Scientist: The target is a hemoglobin from Pseudomonadota: MTAVKAGAVPFAGAGMFEAFHGQAGVDGMLDRSVSDPRIAGIFAATDMVRLRRTLKEQFCYLLNGPCAYTGRSMRDAHADIGLQPADMGALVEHLQAAMDEEGVPFHTQNRFLAKLAPMRRDVVTR

The starting design is an 88-residue minibinder: MDFNLEGLSSEDNAFVRKLLKSSIRRHAKAKKDSKLTEEEQIEEALEELRETMEDYREEYLKAGITEVYIDEGMLYDFIKNELEKLKQ

Modelled complex:
Amino acid sequence: MTAVKAGAVPFAGAGMFEAFHGQAGVDGMLDRSVSDPRIAGIFAATDMVRLRRTLKEQFCYLLNGPCAYTGRSMRDAHADIGLQPADMGALVEHLQAAMDEEGVPFHTQNRFLAKLAPMRRDVVTR
Amino acid sequence: MDFNLEGLSSEDNAFVRKLLKSSIRRHAKAKKDSKLTEEEQIEEALEELRETMEDYREEYLKAGITEVYIDEGMLYDFIKNELEKLKQ
């Protein structure tokens, strides 16, 4: 089931996708993250073209946009990265900043973050 | 006094608190020049976050956590504490 791979069940209806301007903020989140010396190293062996594509697919799918998620499961996609809790915190800060920059309303940002939050156990390693 | 979603692990609660702290900080900065009293600022943030906390409850239930409870009194105190930190 595609929802398991994308990490969550998508929102219903068109409201979130429209309020999010599609999948706005992915490029900004990634650009901020690769420039952040605290976490830039987690991307050292990453195909960034593929990451940008699959992350945009994930957001679009979760927001119930007109897209399919073609990436790996959250566990498999993050298995070799070695993300720690502090890394996850920094990534979320950058996502929040990118959503602010794109004009996503605060309540819309918070709804999206709540959908992502249970994925933590599949994303962060021991 | 840390806010908790009853039923979540300590690790999940720490993550949720981190998300909420960032949200409160960003919301307060967006409202920096308002004429609101301290009490009005807390109530406004609580109103914004009440729906957010229901979203967290719903998403964790969908993810298989069967009992999630929100204590609004503790949420109020959490918001108050975070806003006080921004005055430093």
């Amino acid at each position: 089931m595609t929802a398991v791979k994308a990490g969550a069940v998508p929102f219903a209806g068109a409201g979130m996708f429209e309020a999010f301007h599609g999948q706005a903020g992915v490029d900004g989140m990634l650009d901020r993250s690769v420039s952040d010396p605290r976490i830039a190293g987690i991307f050292a062996a990453t195909d960034m073209v593929r990451l940008r594509r699959t992350l945009k697919e994930q957001f679009c799918y979760l927001l119930n946009g007109p897209c399919a998620y073609t990436g790996r499961s959250m566990r498999d996609a993050h298995a070799d990265i070695g993300l720690q809790p502090a890394d996850m915190g920094a990534l979320v800060e950058h996502l929040q900043a990118a959503m602010d920059e794109e004009g996503v309303p605060f309540h819309t940002q918070n709804r999206f973050l709540a959908k992502l939050a249970p994925m933590r156990r599949d994303v962060v390693t021991r | 006094m840390d806010f908790n979603l009853e039923g979540l692990s300590s690790e999940d609660n720490a993550f949720v608190r981190k998300l909420l702290k960032s949200s409160i900080r960003r919301h307060a900065k967006a409202k920096k020049d308002s004429k609101l009293t301290e009490e009005e600022q807390i109530e406004e943030a609580l109103e914004e976050l009440r729906e957010t906390m229901e979203d967290y409850r719903e998403e964790y239930l969908k993810a298989g956590i069967t009992e999630v409870y929100i204590d609004e009194g503790m949420l109020y105190d959490f918001i108050k504490n975070e806003l006080e930190k921004l005055k430093q």

How does it sit?

Colleague: Every structure and outcome here is computed, not measured. The binder lays two helices against a mostly helical surface. On the first, F15 nestles among target M88, V92, A117 and R120, while D12 and R26 form salt bridges with target R120 and D100. On the second, Y56 and Y60 cover target A114, A117 and P118, while D55 and E59 pair with target R111 and K115.

Scientist: Each round makes substitutions in the best binder so far, the parent. What does R26Q/Y56I do?

Colleague: It gives a predicted loss. Glutamine keeps target F106 but gives up Q96, A97 and the D100 salt bridge. Isoleucine reaches target A114 but no longer A117. Either shortened side chain could be responsible.

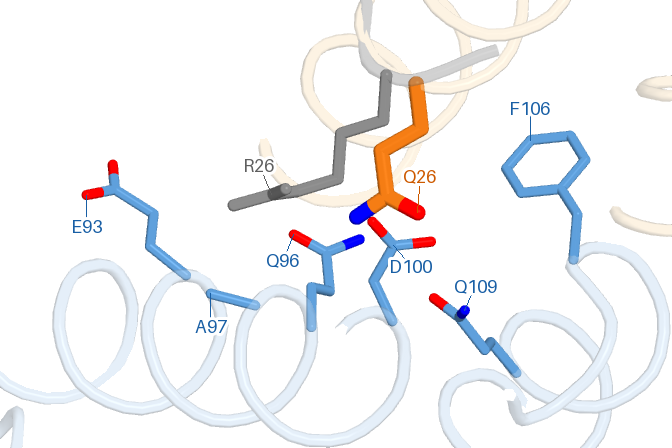
R26Q near target D100 and F106, with the old side chain gray, the new one orange and target residues blue. Throughout, dashed lines are the polar contacts of just the one model drawn; the text goes by what most predictions agree on, which may be fewer bonds.

Scientist: And A30R/K62L?

Colleague: The pair scores level with the parent, which stays. Arginine adds a salt bridge from the first helix to target D100, and leucine removes a positive charge near target K115. Both look sensible electrostatically, yet together they bring no benefit.

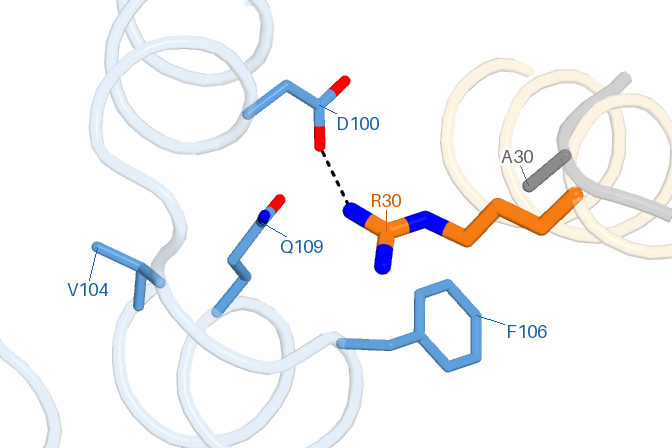
A30R beside target D100 and F106.

Scientist: What about E11D, early in the first helix?

Colleague: It is predicted to be harmless, but isn't kept. Either acid only grazes target R120, so shortening it changes little.

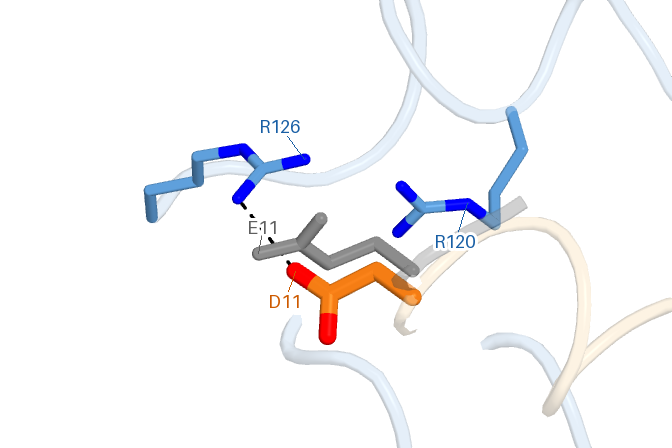
E11D near target R120 and R126.

Scientist: How does F15Y/Y56F/E59W fare?

Colleague: The calculation disfavors it. The rings at binder positions 15 and 56 keep their partners, one gaining a hydroxyl and the other losing one. Tryptophan reaches target F11 but sacrifices the salt bridge to K115. That trade may cost something, though the hydroxyl changes could too.

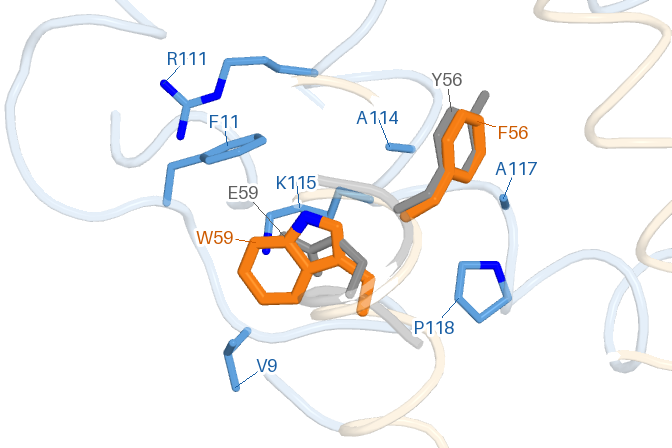
E59W and Y56F with target F11, A114, K115 and A117.

Scientist: What comes of K18Y/S22G, in the first helix?

Colleague: A predicted gain, making it the parent. Lysine rested against target G89; tyrosine keeps that contact, lies against E93 and hydrogen-bonds to it. Glycine gives up serine's hydrogen bond to target Q96. The tyrosine offers a plausible explanation, but the two substitutions aren't separated here.

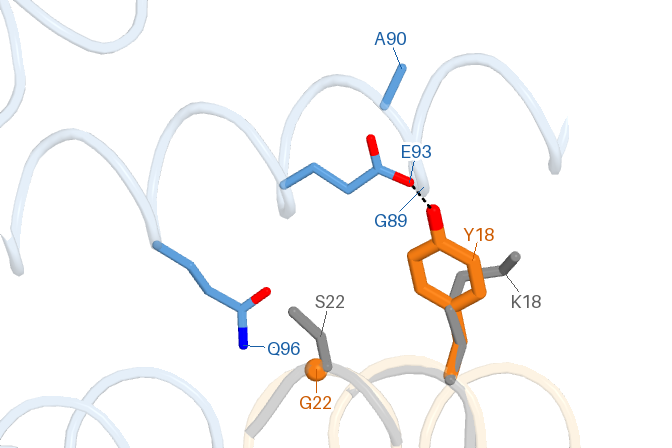
K18Y and S22G with target G89, E93 and Q96.

Scientist: And Y18N on that parent?

Colleague: It is expected to be a weaker binder. The short asparagine loses target E93 and hardly reaches G89. That suggests tyrosine's length and ring are useful here, where the target's glycine leaves room for a large neighbor.

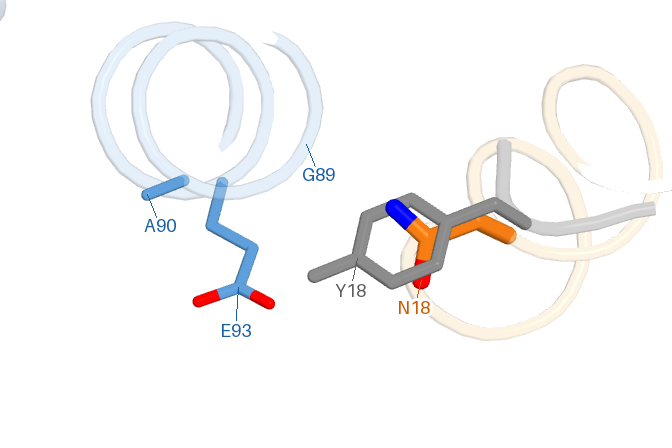
Y18N beside target G89 and E93.

Scientist: What does L19I do next door?

Colleague: It scores above the parent and is carried forward. Leucine leaned on target V92; with isoleucine, the position contacts L113 and makes a backbone hydrogen bond to Q96. The two are equally large, so branching nearer the backbone probably fits this hydrophobic patch better.

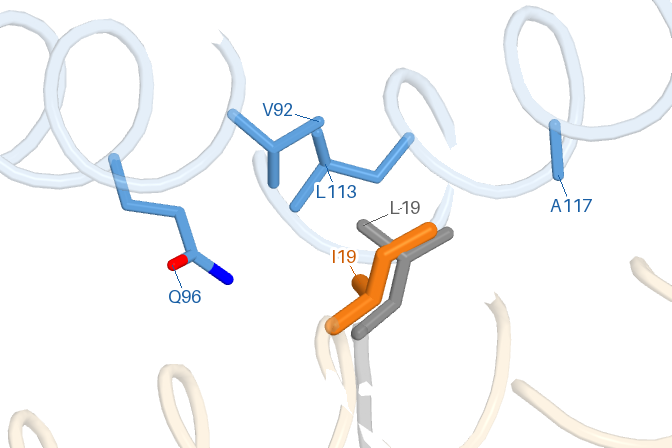
L19I among target V92, Q96 and L113.

Scientist: How about L36K/Y56F?

Colleague: That is predicted to be harmful. Binder position 36 lies in a loop with no lasting target contact, and phenylalanine covers target A114 and A117 as tyrosine did. The contacts don't explain the loss.

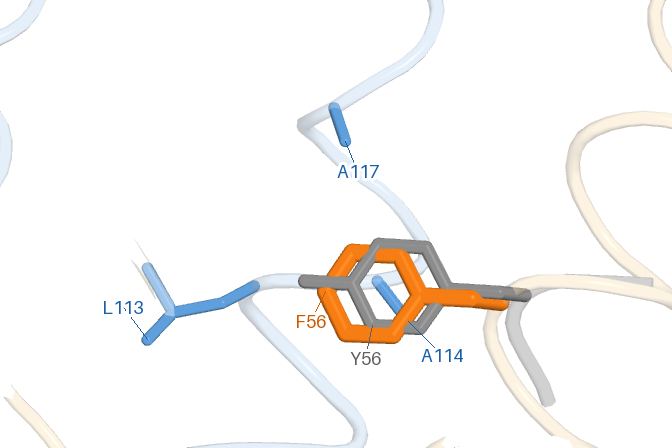
Y56F against target A114 and A117.

Scientist: And R26N/D55L/Y56H?

Colleague: It scores below the parent. Asparagine hydrogen-bonds to target Q109 but loses the D100 salt bridge, which binder K29 takes up. Leucine settles against target R111, while the smaller histidine ring loses A117. Reduced coverage there may matter, but isn't isolated.

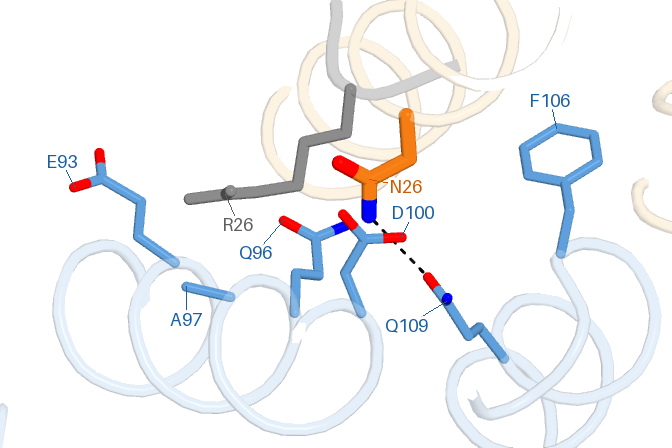
R26N near target D100, F106 and Q109.

Scientist: What happens with F15E?

Colleague: A predicted loss. Phenylalanine spanned target M88, V92, A117 and R120, whereas glutamate retains only R120. A charged group is presumably a poor replacement for a ring on that largely nonpolar surface, even with an arginine nearby.

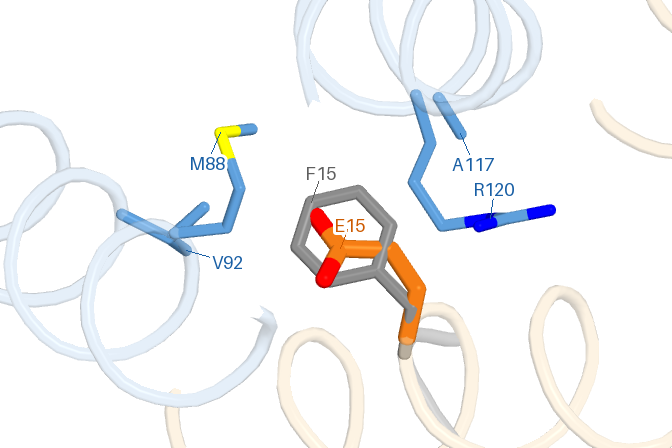
F15E with target M88, V92, A117 and R120.

Scientist: What about E11R/S23D/R26E?

Colleague: It scores far below the parent. Binder S23 had hydrogen-bonded to target Q96 and N110, and R26 had paired with target D100. The variant can't be placed reliably, so its contacts are unknown. Repulsion is a reasonable guess, since the old pose would put new acids near target D100 and an arginine near target R120.

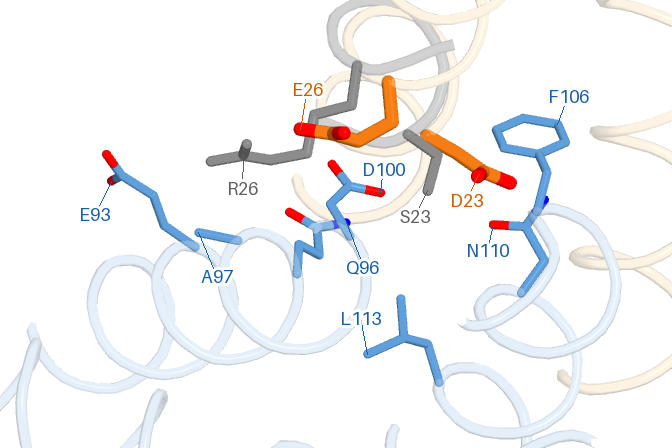
S23D and R26E, laid onto the earlier design's pose, near target Q96, D100 and N110.

Scientist: And H27Q, in the first helix?

Colleague: The calculation is indifferent, so the parent stays. Glutamine lies against target F106 as histidine did, suggesting that this contact needs no ring from the binder.

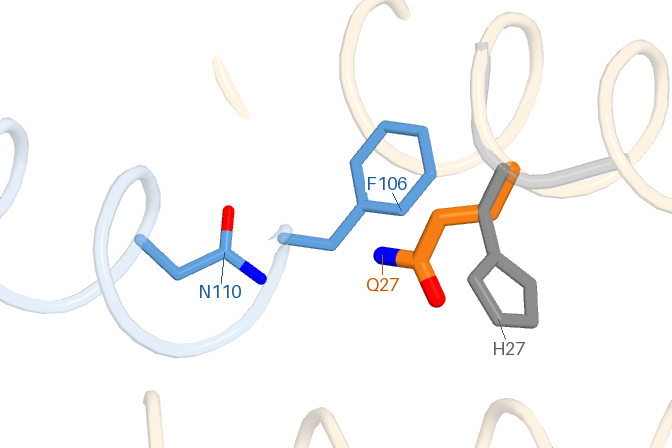
H27Q beside target F106 and N110.

Scientist: How does S9D/H27Q/A45I compare?

Colleague: It is favored by the calculation and becomes the parent. In a binder loop, serine only brushed target R120 and R121; aspartate forms a salt bridge with R121, and binder E11 now pairs with R120. Q27 keeps target F106, and position 45, in the second helix, makes no stable target contact. Since H27Q alone was neutral, charge pairing is the likely benefit, though I45 could act within the binder.

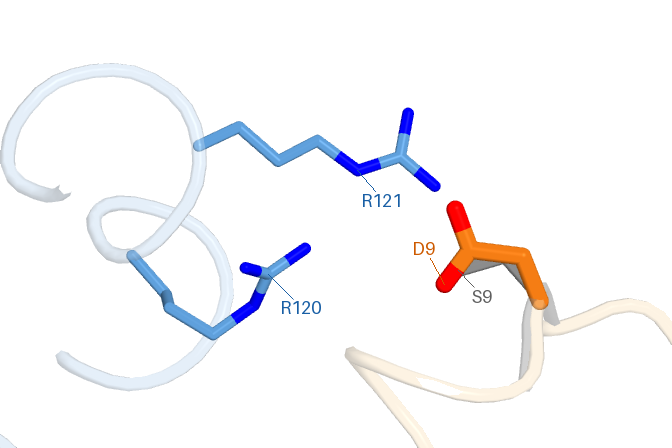
S9D near target R120 and R121.

Scientist: What does R26L do?

Colleague: It is predicted to be harmless, though it isn't adopted. Leucine loses the salt bridge but still rests against target Q96, D100 and F106. Apparently, covering this surface can serve as well as pairing charges.

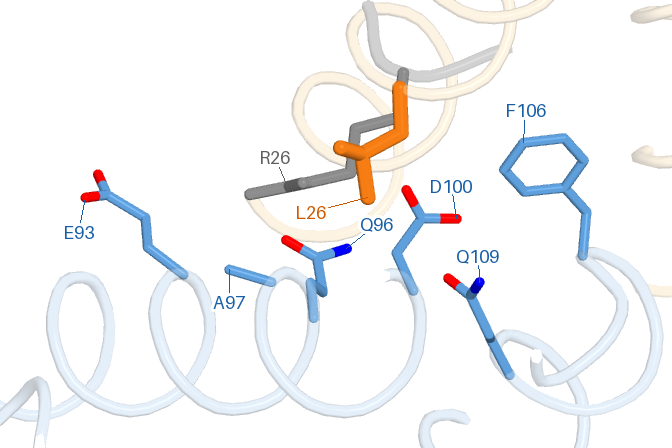
R26L with target Q96, D100 and F106.

Scientist: And I42V, in the second helix?

Colleague: No predicted change, and the parent stands. Neither side chain holds a target contact, and the binder seems to tolerate losing a methyl group.

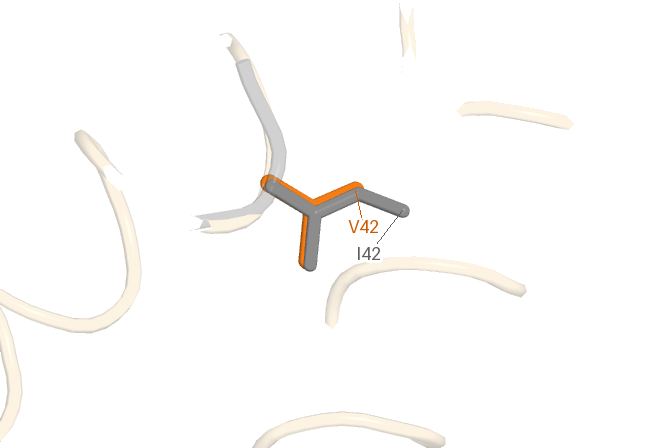
I42V, with no target residue close enough to draw.

Scientist: What about N4V/Y18N/R26Q?

Colleague: It scores about even and isn't kept. Binder loop position 4 stays out of the interface. Asparagine loses the hydrogen bond to target E93, and glutamine touches D100 and F106 without a salt bridge. Y18N alone was disfavored earlier, so its cost seems to depend on context; the contacts don't show why.

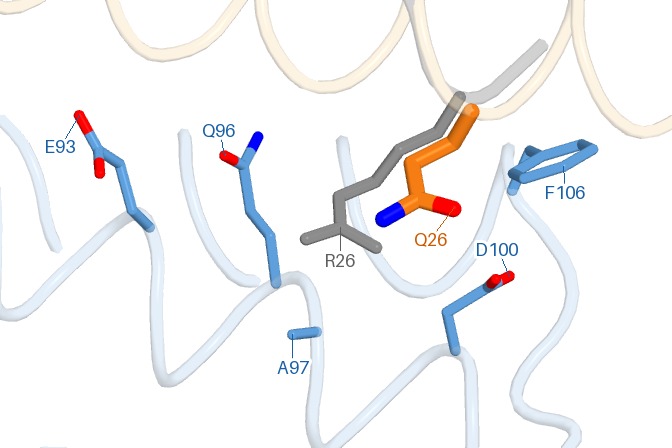
R26Q beside target D100 and F106.

Scientist: How does R26Q/Y56L do?

Colleague: It is expected to bind more weakly. Glutamine exchanges the salt bridge with target D100 for a hydrogen bond to Q96's backbone. Leucine keeps target A114 but loses A117, and binder Y18 loses its bond to target E93. R26Q was tolerated in the previous combination, so suspicion leans toward Y56L.

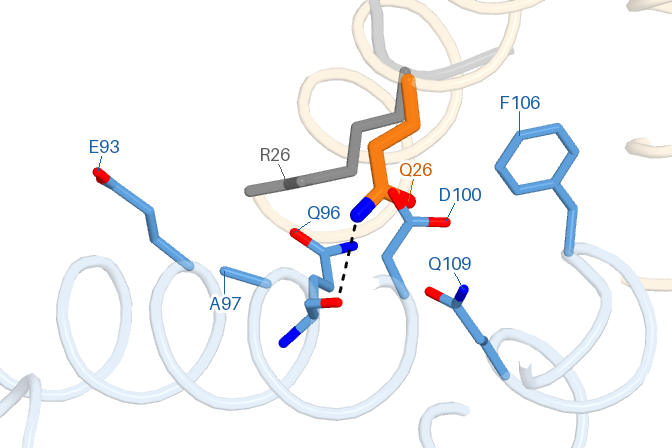
R26Q near target Q96, D100 and F106.

Scientist: And Y18N/R26Q/Y56L?

Colleague: The calculation disfavors it. Asparagine bonds to the backbone of target G89 in place of tyrosine's link to E93, and glutamine again bonds to Q96's backbone. Leucine again misses target A117, which may matter, although these substitutions can't be disentangled.

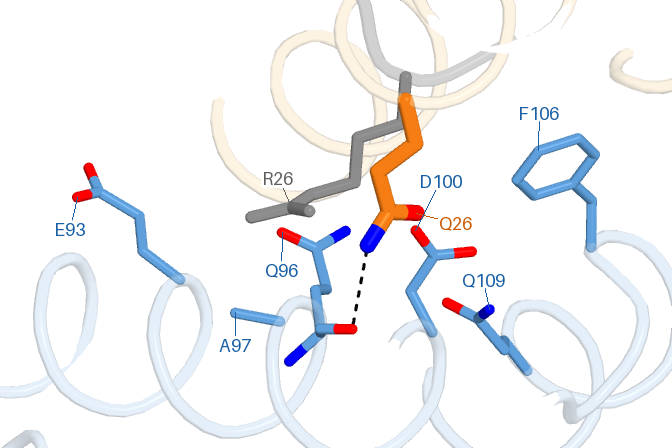
R26Q with target Q96, D100 and F106 nearby.

Scientist: Which design comes out best overall?

Colleague: The one carrying S9D/K18Y/L19I/S22G/H27Q/A45I. It scores far above the start, with a confidently predicted interface: MDFNLEGLDSEDNAFVRYILKGSIRRQAKAKKDSKLTEEEQIEEILEELRETMEDYREEYLKAGITEVYIDEGMLYDFIKNELEKLKQ

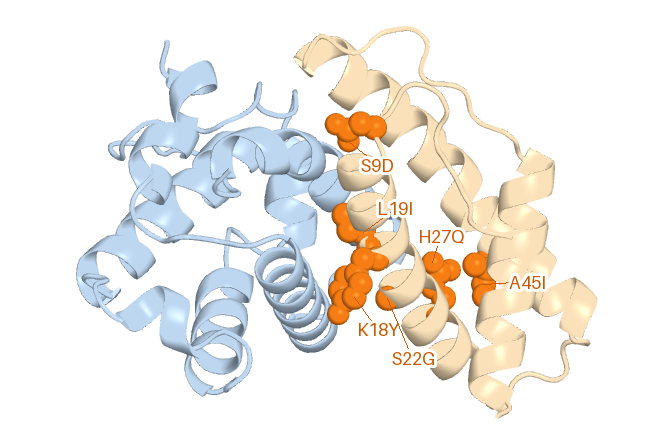
The whole final complex, with the target pale blue, the binder pale orange and side chains that differ from the start as orange spheres.

Scientist: So what does this target want from a binder?

Colleague: The predictions favor a hydrophobic center, with binder F15 over target M88, V92 and A117, and isoleucine at 19 against target V92 and L113. Beside it, they favor acids at binder positions 9, 11 and 12, facing target R120 and R121. Tyrosine at 18 reaches target E93 and appears helpful, though not in every context. The best design also retains binder S23 against target N110, Y56 and Y60 around target A117, and E59 paired with target K115.

Binder position 26 accepts leucine as well as arginine, and 27 takes glutamine or histidine. The predictions argue against glutamate at 15, and strongly against combining acids at 23 and 26 with arginine at 11. They also suggest leaving Y56 alone: every variant replacing it scores lower, even with phenylalanine, although each carries other substitutions too.